Antibody variants against a GIY-YIG domain-containing protein

The target is a GIY-YIG domain-containing protein. Its site comprises a helix bearing an exposed tryptophan, an adjoining loop of acidic and hydrophobic residues, a short stretch of strand and residues near both ends of the chain.

Target sequence: MRIRQPCVYILASGRNGTLYTGVTSNLPARIWQHRNDVVEGFSHRYQVHMLVWYEVHELMESAISREKAIKKWNRAWKLGLIEKTNPCWCDLYPDLIP

Starting antibody Fv: VH: QVQLVQSGAEVKKPGASVKVSCKASGYTLSGYLIHWVRQAPGQGLEWIGEFNTARNRANYNEKFKSKATMTVDTSTNTAYMELSSLRSEDTAVYYCASLKFKGDNELNYYWGQGTLVTVSS VL: DIQMTQSPSSLSASVGDRVTITCSASSSVFVVYWYQQKPGKAPKLLIYDADKLQSGVPSRFSGSGSGTDYTFTISSLQPEDIATYYCQQLLYIPRTFGQGTKVEIK

Here is the predicted structure of the unmutated complex.
Amino acid sequence: MRIRQPCVYILASGRNGTLYTGVTSNLPARIWQHRNDVVEGFSHRYQVHMLVWYEVHELMESAISREKAIKKWNRAWKLGLIEKTNPCWCDLYPDLIP
Amino acid sequence: QVQLVQSGAEVKKPGASVKVSCKASGYTLSGYLIHWVRQAPGQGLEWIGEFNTARNRANYNEKFKSKATMTVDTSTNTAYMELSSLRSEDTAVYYCASLKFKGDNELNYYWGQGTLVTVSS
Amino acid sequence: DIQMTQSPSSLSASVGDRVTITCSASSSVFVVYWYQQKPGKAPKLLIYDADKLQSGVPSRFSGSGSGTDYTFTISSLQPEDIATYYCQQLLYIPRTFGQGTKVEIK
């Protein structure tokens, strides 16, 4: 996987916890920023920084469209998306660290 | 306008302590990660540690864990680093820096001007 | 601790030359910053996250690399670029700096 490709991602505060949806051009560095509490906004205020899902895109426009769609989903649909590929709610960040 | 201003130069004897201040103007330190870095005369940069204002917690380079104590006073918008048991090899310029991401490609990163601490008998 | 080894330790080049500085990490990292420091001044951030240019920094500065090997480039050296340059990894604690590279004009 090319880590510096556009990605849509979901963070959680824990299993079945508070969720945050974002988009980035550099997923490992962006998750590092969230985990170090240096990103202004929602995830900082609610301490939401466990990476539970992500999706690689070829174009930033595609990732942004996907992120906007997911943000409008109800919670049950977001949980379904996570659990389809990550039923254990494992932290995916270690998989990004070489 | 936006700046970090550090306290003035200090001359200390071995065994003494010093407390360096780092005051933010034009922004609040809340939500920033605050780094402390030193540079001995003619030498490179050395990371001492950081204070995470969101978690109200310091992380130290193990080399400095027994020497440095980092705090932040949010009411005065000032970060502090206290160095204890000073030795001549602690003679250096000490910098504070604060960083925070406003967006994926928008980084606020500010450095203080440095504080020279000279330790001599 | 992650060791960051810069190369070269110093260099001398002409105005207009392409200058390349490398930074080698003892283990793989992906959060790498590059700084410029002029004598008597605080460091100035030029590049963050390996390849992103900080706001207000001229486009002749760039960064690249992944894993253990990182490169900082000045595409056309200017007189005001005389400084010492440092890399830093921020993935692991301690957030280690390279030893520095002093850049001078011939």

Binder residues carry H: or L: for the heavy or light chain and are numbered sequentially along each. Target residues have no prefix. Every structure and binding outcome here comes from computation, not measurement. Each variant is built on and compared with the template, the best design so far.

The H:Arg55→Met/L:Asp51→Ser/L:Leu90→Arg variant is predicted to engage the target far less strongly than the starting design. In the template, H:Arg55 forms a salt bridge with Asp37, L:Asp51 forms one with Arg4, and L:Leu90 lies against Trp32. Removing the charge pairs is plausibly costly, but the variant cannot be placed reliably, so its contacts are unknown.

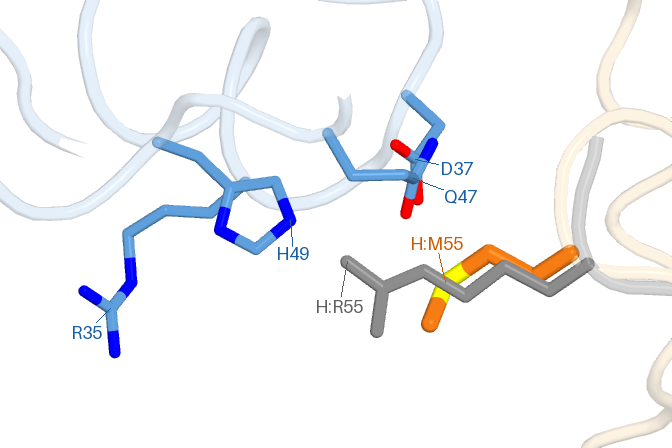
H:Arg55→Met is overlaid on the template's pose, with the old side chain gray, the new one orange and target residues, including Arg35 and Asp37, blue. Each close-up shows one of several predicted models, with close polar atoms joined by dashes; the discussion ignores those that don't recur across predictions.

Predicted affinity following H:Leu33→Ser/L:Ser28→Asn turns out much lower. H:Leu33 originally rests on Val38 and L:Ser28 on Pro98. No dependable arrangement emerges for the variant, although a small polar serine would presumably cover Val38 poorly.

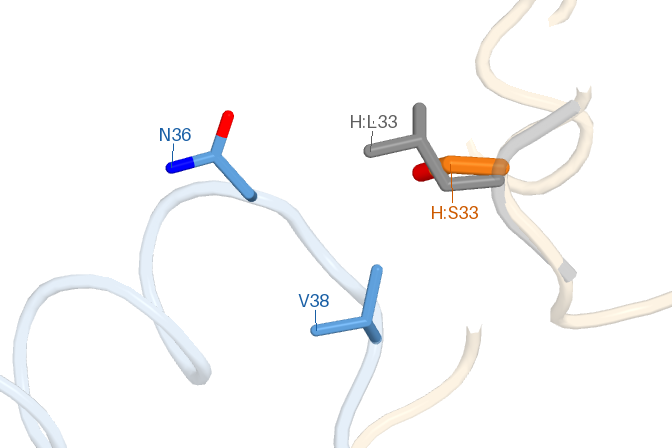
H:Leu33→Ser is superimposed on the template's pose near Asn36 and Val38.

H:Phe101→Tyr/H:Asp104→Glu is likely a wash, and the template stands. Tyrosine keeps the packing against Gln33 and Val38 and the backbone hydrogen bonds to Val38 and Glu40. Glutamate retains Thr24 and reaches Arg30 but gives up the bond to Ser25, so gains and losses may cancel.

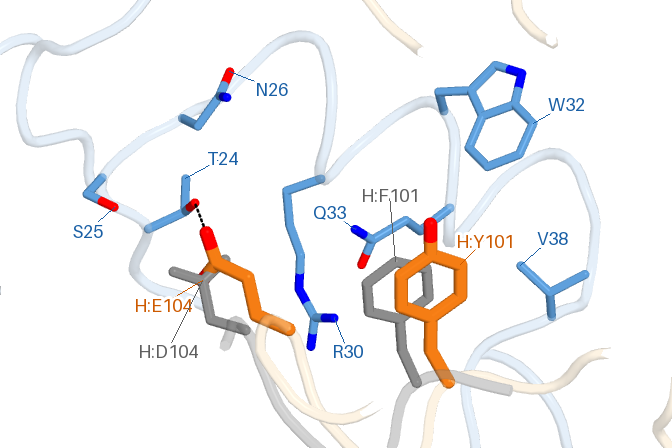
H:Phe101→Tyr/H:Asp104→Glu appears with Thr24, Ser25, Arg30, Gln33 and Val38.

The H:Glu50→Gln/L:Tyr33→Gln variant shows reduced binding in the model. H:Gln50 gains only a glancing contact with Asn36, and L:Gln33 loses the tyrosine's marginal one with Trp32. Hydrogen bonds from other binder residues to Arg35, Asn36 and Ser25 disappear, suggesting that one or both original side chains support the binding loops indirectly.

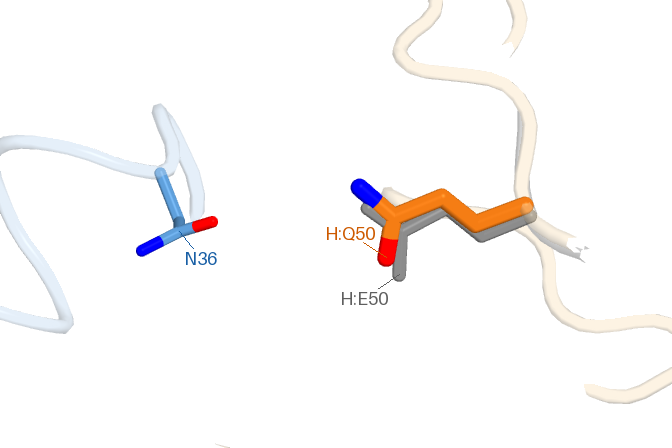
H:Glu50→Gln is shown beside Asn36.

The H:Asp104→Glu/L:Val31→Ile variant is expected to engage the target more strongly and becomes the template. Here glutamate keeps the hydrogen bonds to Thr24 and Ser25, adds packing against Arg30 and a bond to the Ser25 backbone, and bonds to Gln33 through its own backbone. Isoleucine extends the valine's Trp32 contact to Ala29. Both lengthen a side chain without changing its character, which may improve the fit, though neither is tested alone.

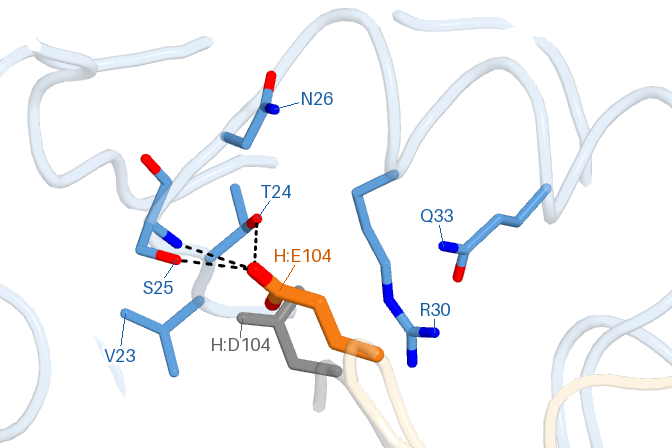
H:Asp104→Glu is shown among Thr24, Ser25, Arg30 and Gln33.

Computed affinity following H:Leu99→Pro/L:Ile93→Ser is essentially unchanged, and the pair is not retained. Proline meets Val38 as leucine does, and neither residue at L:93 holds a contact with the target. New heavy-chain contacts with His44 and Asp37 accompany the loss of H:Lys102 packing against Glu40.

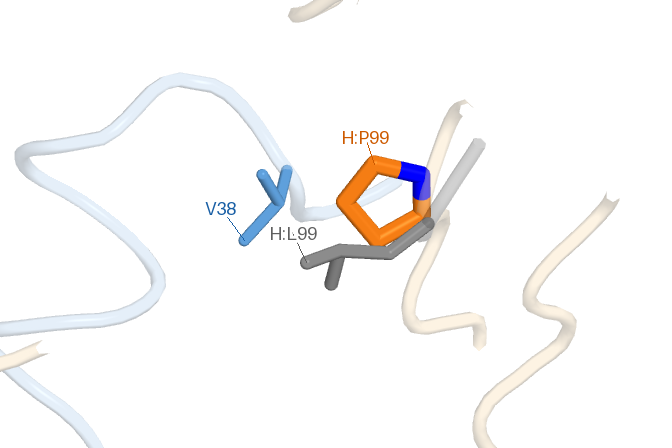
H:Leu99→Pro is drawn next to Val38.

H:Tyr32→Ser/L:Lys52→Ile is likely an improvement and is carried forward. L:Lys52 sits near the similarly charged Arg4, whereas the neutral isoleucine merely brushes it, so relief of repulsion is a reasonable inference. H:32 has no persistent contact before or after, but an indirect contribution remains possible. Elsewhere, H:Arg55 gains packing against Tyr46.

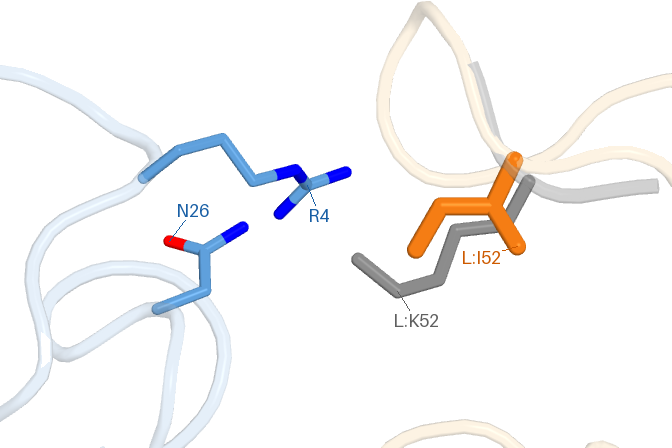
L:Lys52→Ile appears with Arg4 and Asn26.

The H:Arg55→Ser/L:Leu90→Ile variant shows sharply reduced predicted binding. Serine scarcely reaches Asp37, forfeiting the arginine's salt bridge there and its packing and hydrogen bond with Tyr46. L:Ile90 preserves the backbone bond to Trp32 and adds packing, so the contacts point toward the heavy-chain replacement without isolating it.

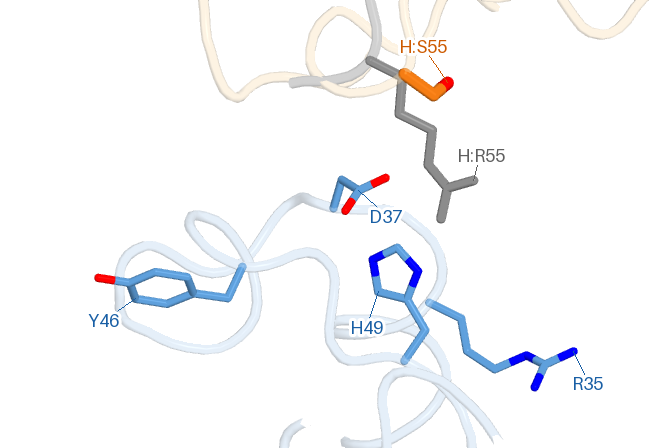
H:Arg55→Ser is shown with Arg35, Asp37 and Tyr46.

As modelled, the H:Leu99→His/L:Tyr33→Gly/L:Arg95→Ser variant engages the target far less strongly than the template. Histidine lies against Trp32 instead of Val38, glycine removes the tyrosine's faint Trp32 contact, and serine loses the arginine's hydrogen bond to Asn36. Any of these could weaken the hold on the helix and adjoining loop.

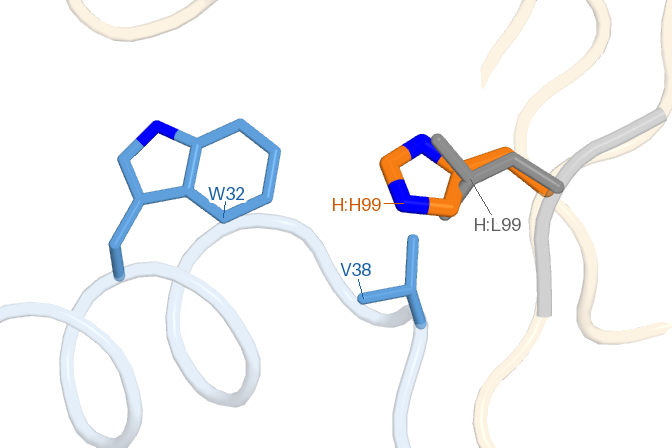
H:Leu99→His is drawn with Trp32 and Val38.

Predicted affinity following H:Lys100→Leu/H:Lys102→Pro turns out lower. Both lysines lie against Glu40 in the template. Leucine keeps that contact and adds Val38, while proline only grazes Glu40. Extra hydrophobic contact apparently fails to make up for positive charge lost beside an acidic residue, and proline may also constrain the loop.

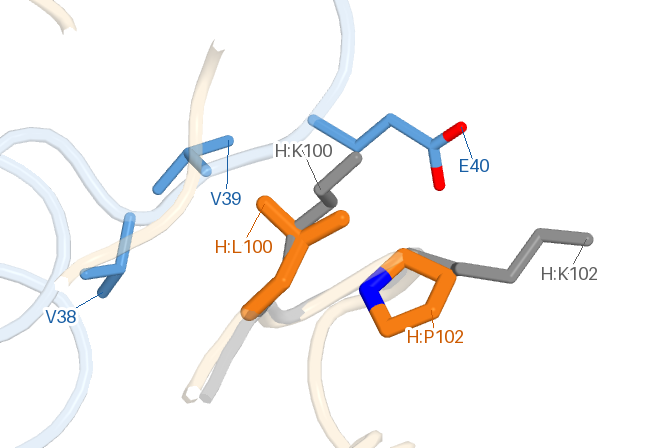
H:Lys100→Leu/H:Lys102→Pro appears alongside Val38, Val39 and Glu40.

H:Phe101→Lys/L:Ile52→Met is likely a major setback. Lysine still contacts Gln33 and Val38, but it brings a positive charge close to Arg30 and loses the backbone bond to Glu40. H:Glu104 also lets go of Arg30 and Gln33. Repulsion and loss of the ring plausibly outweigh the methionine's closer packing against Arg4.

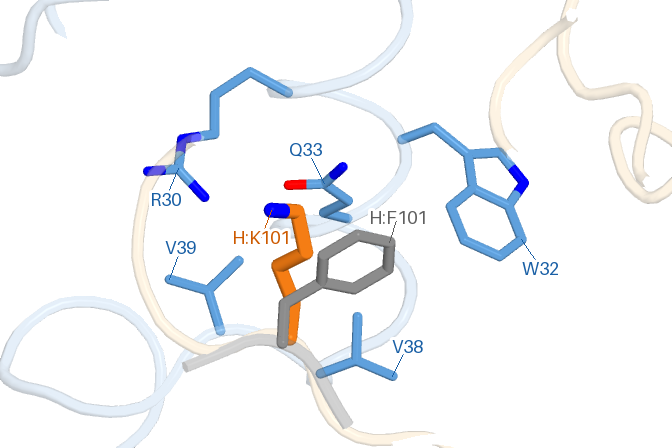
H:Phe101→Lys is shown near Arg30, Gln33 and Val38.

The H:Asn52→Lys/H:Leu99→Pro/L:Val32→Ile variant shows improved computed binding and becomes the template. H:Lys52 trades the asparagine's Asp37 contacts for packing against Asn36 and a hydrogen bond to the Arg35 backbone, which H:Arg55 now also binds. Carbonyls exposed at the end of a helix generally suit such positive donors. Proline has less contact with Val38 than leucine, and L:32 remains off the interface, although L:Phe30 regains Pro98. The individual contributions are unresolved.

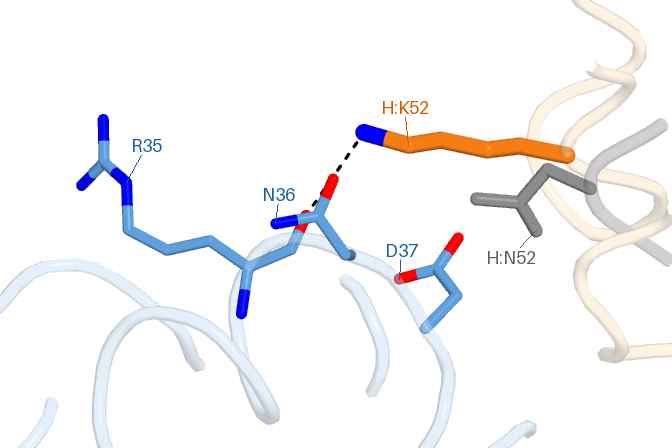
H:Asn52→Lys is drawn with Arg35, Asn36 and Asp37.

The L:Asp49→Gly/L:Asp51→Trp variant is predicted to engage the target less strongly than the template. Glycine loses the aspartate's slight contacts with Arg4, Ala29 and Gln33, and tryptophan substitutes packing for the salt bridge to Arg4. This arginine seems to prefer an acidic partner to an aromatic surface.

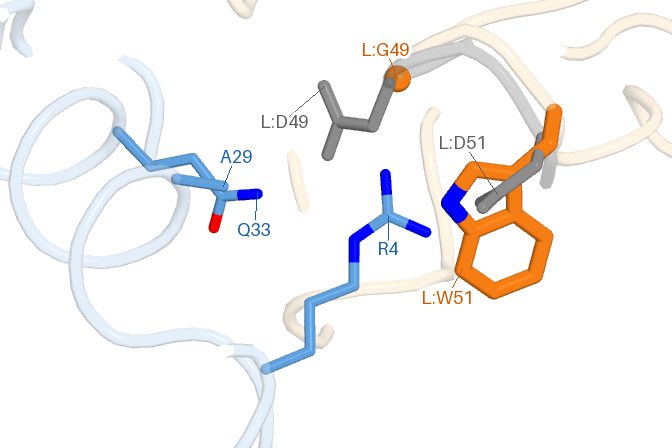
L:Asp49→Gly/L:Asp51→Trp appears with Arg4, Ala29 and Gln33.

Modelled affinity following H:Phe101→Leu/L:Asp51→Trp is lower. Leucine maintains the backbone bonds to Val38 and Glu40 but no longer reaches Gln33, and tryptophan again lies against Arg4 without a salt bridge. H:Leu33 also loses Val38. Because the tryptophan is shared with the preceding variant, the cost of leucine itself is uncertain.

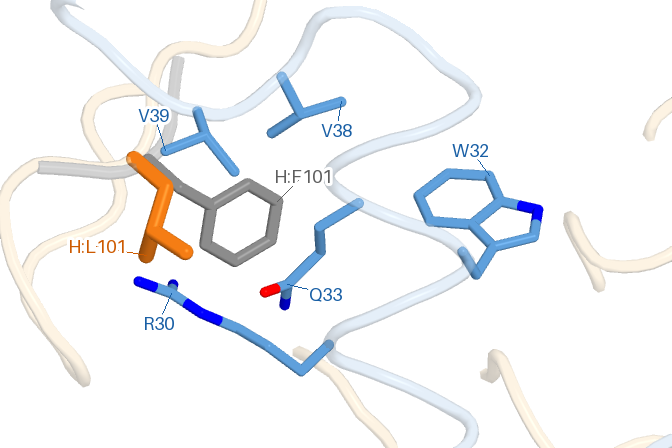
H:Phe101→Leu is shown near Gln33, Val38 and Val39.

H:Gly31→Arg/H:Leu33→Gly/H:Arg55→His is likely a large setback. H:Arg31 adds a backbone hydrogen bond to His44, but H:Gly33 abandons Val38. Histidine hydrogen-bonds to Asp37 and Gln47 in place of the arginine's salt bridge and its contacts with Arg35 and Tyr46. The new polar bonds appear to be poor substitutes for charge pairing and hydrophobic cover.

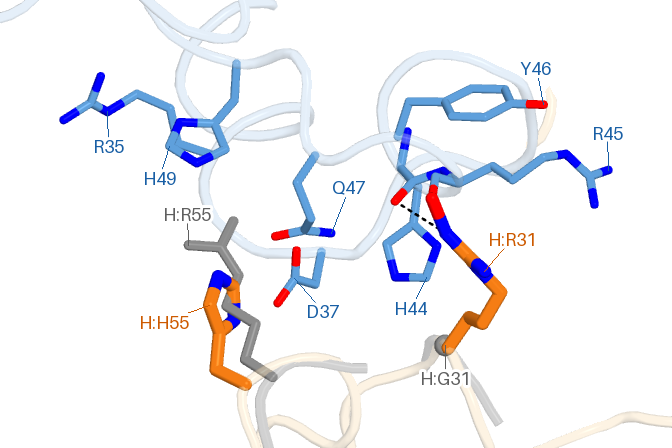
H:Gly31→Arg/H:Arg55→His is drawn with Arg35, Asp37, His44, Tyr46 and Gln47.

The H:Leu33→Arg/H:Phe101→Tyr variant shows greatly reduced predicted binding. Arginine keeps the Val38 contact and adds a salt bridge to Asp37 and a bond to the Asn36 backbone, while tyrosine retains the phenylalanine's contacts. However, the binder shifts, separating H:Lys52 from Arg35 and Asn36, and H:Ala54 from Tyr46. Since tyrosine is tolerated in an earlier variant, crowding by arginine is the more plausible cause.

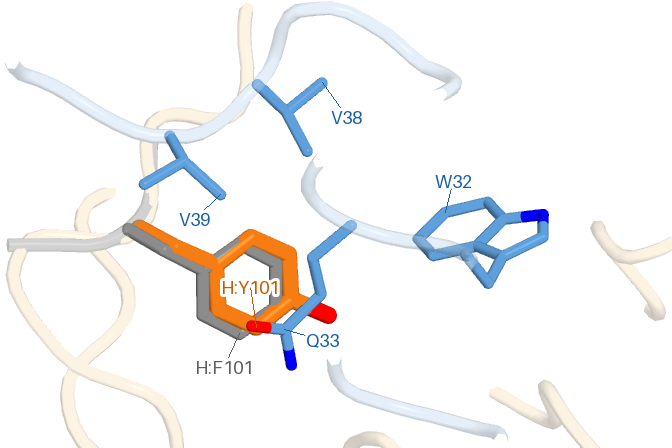
H:Phe101→Tyr appears with Trp32, Gln33, Val38 and Val39.

The H:Lys100→His/L:Leu91→Met variant is expected to engage the target less strongly than the template. Histidine, shorter and mostly neutral, leaves Glu40 and only skims Val38. Methionine contacts Ile97 instead of Pro98, and L:Tyr92 loses its hydrogen bond to the Pro98 backbone. Either region could account for the decline.

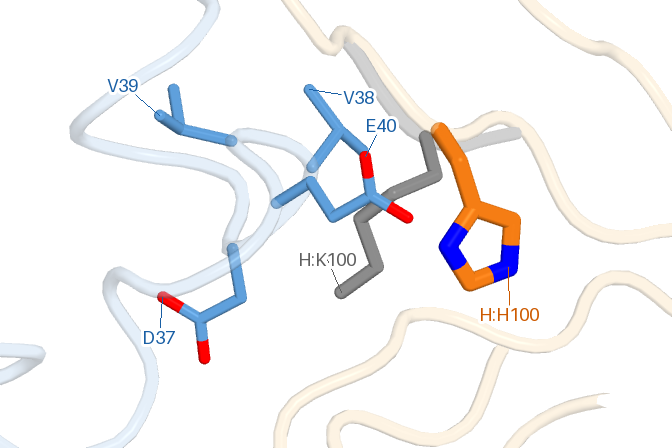
H:Lys100→His is shown beside Asp37, Val38, Val39 and Glu40.

The best design overall combines H:Tyr32→Ser/H:Asn52→Lys/H:Leu99→Pro/H:Asp104→Glu with L:Val31→Ile/L:Val32→Ile/L:Lys52→Ile. It is predicted to bind far better than the starting design, and its interface is modelled with confidence.

Final sequence: VH: QVQLVQSGAEVKKPGASVKVSCKASGYTLSGSLIHWVRQAPGQGLEWIGEFKTARNRANYNEKFKSKATMTVDTSTNTAYMELSSLRSEDTAVYYCASPKFKGENELNYYWGQGTLVTVSS VL: DIQMTQSPSSLSASVGDRVTITCSASSSVFIIYWYQQKPGKAPKLLIYDADILQSGVPSRFSGSGSGTDYTFTISSLQPEDIATYYCQQLLYIPRTFGQGTKVEIK

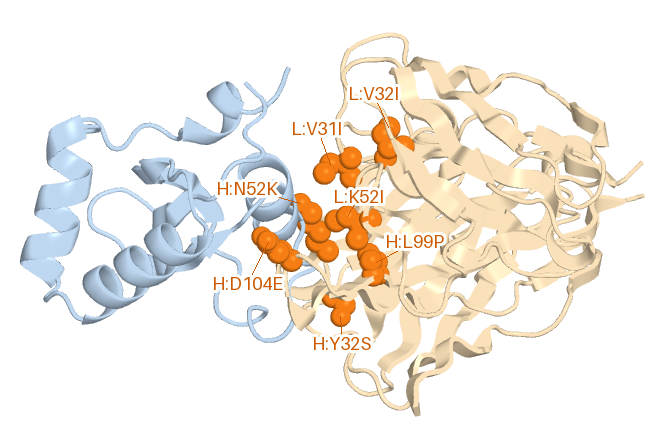
The final complex has the target in pale blue and the binder in pale orange, with side chains that differ from the start as orange spheres.

The predictions favor a hydrophobic center surrounded by complementary charges, although grouped replacements make each positional preference an inference. At the center, leucine at H:33 covers Val38, and an aromatic residue at H:101 spans Gln33 and Val38 while its backbone pairs with the target loop. Aliphatic side chains at L:31 and L:90 meet Trp32, and L:Phe30, L:Leu91 and L:Tyr92 hold the chain end at Pro98.

Around this center, the favored designs place long basic side chains along the helix end and acidic loop: H:Arg55 at Asp37, H:Lys52 at the Arg35 backbone, L:Arg95 at Asn36 and H:Lys100 at Glu40. Acidic side chains suit the other side, with glutamate at H:104 reaching Thr24, Ser25 and Arg30, and aspartate at L:51 pairing with Arg4 beside a neutral L:52. The predictions disfavor positive charge near Arg4 or Arg30, very small or bulky charged residues at H:33, and trading the Asp37 or Arg4 salt bridges for packing or neutral hydrogen bonds.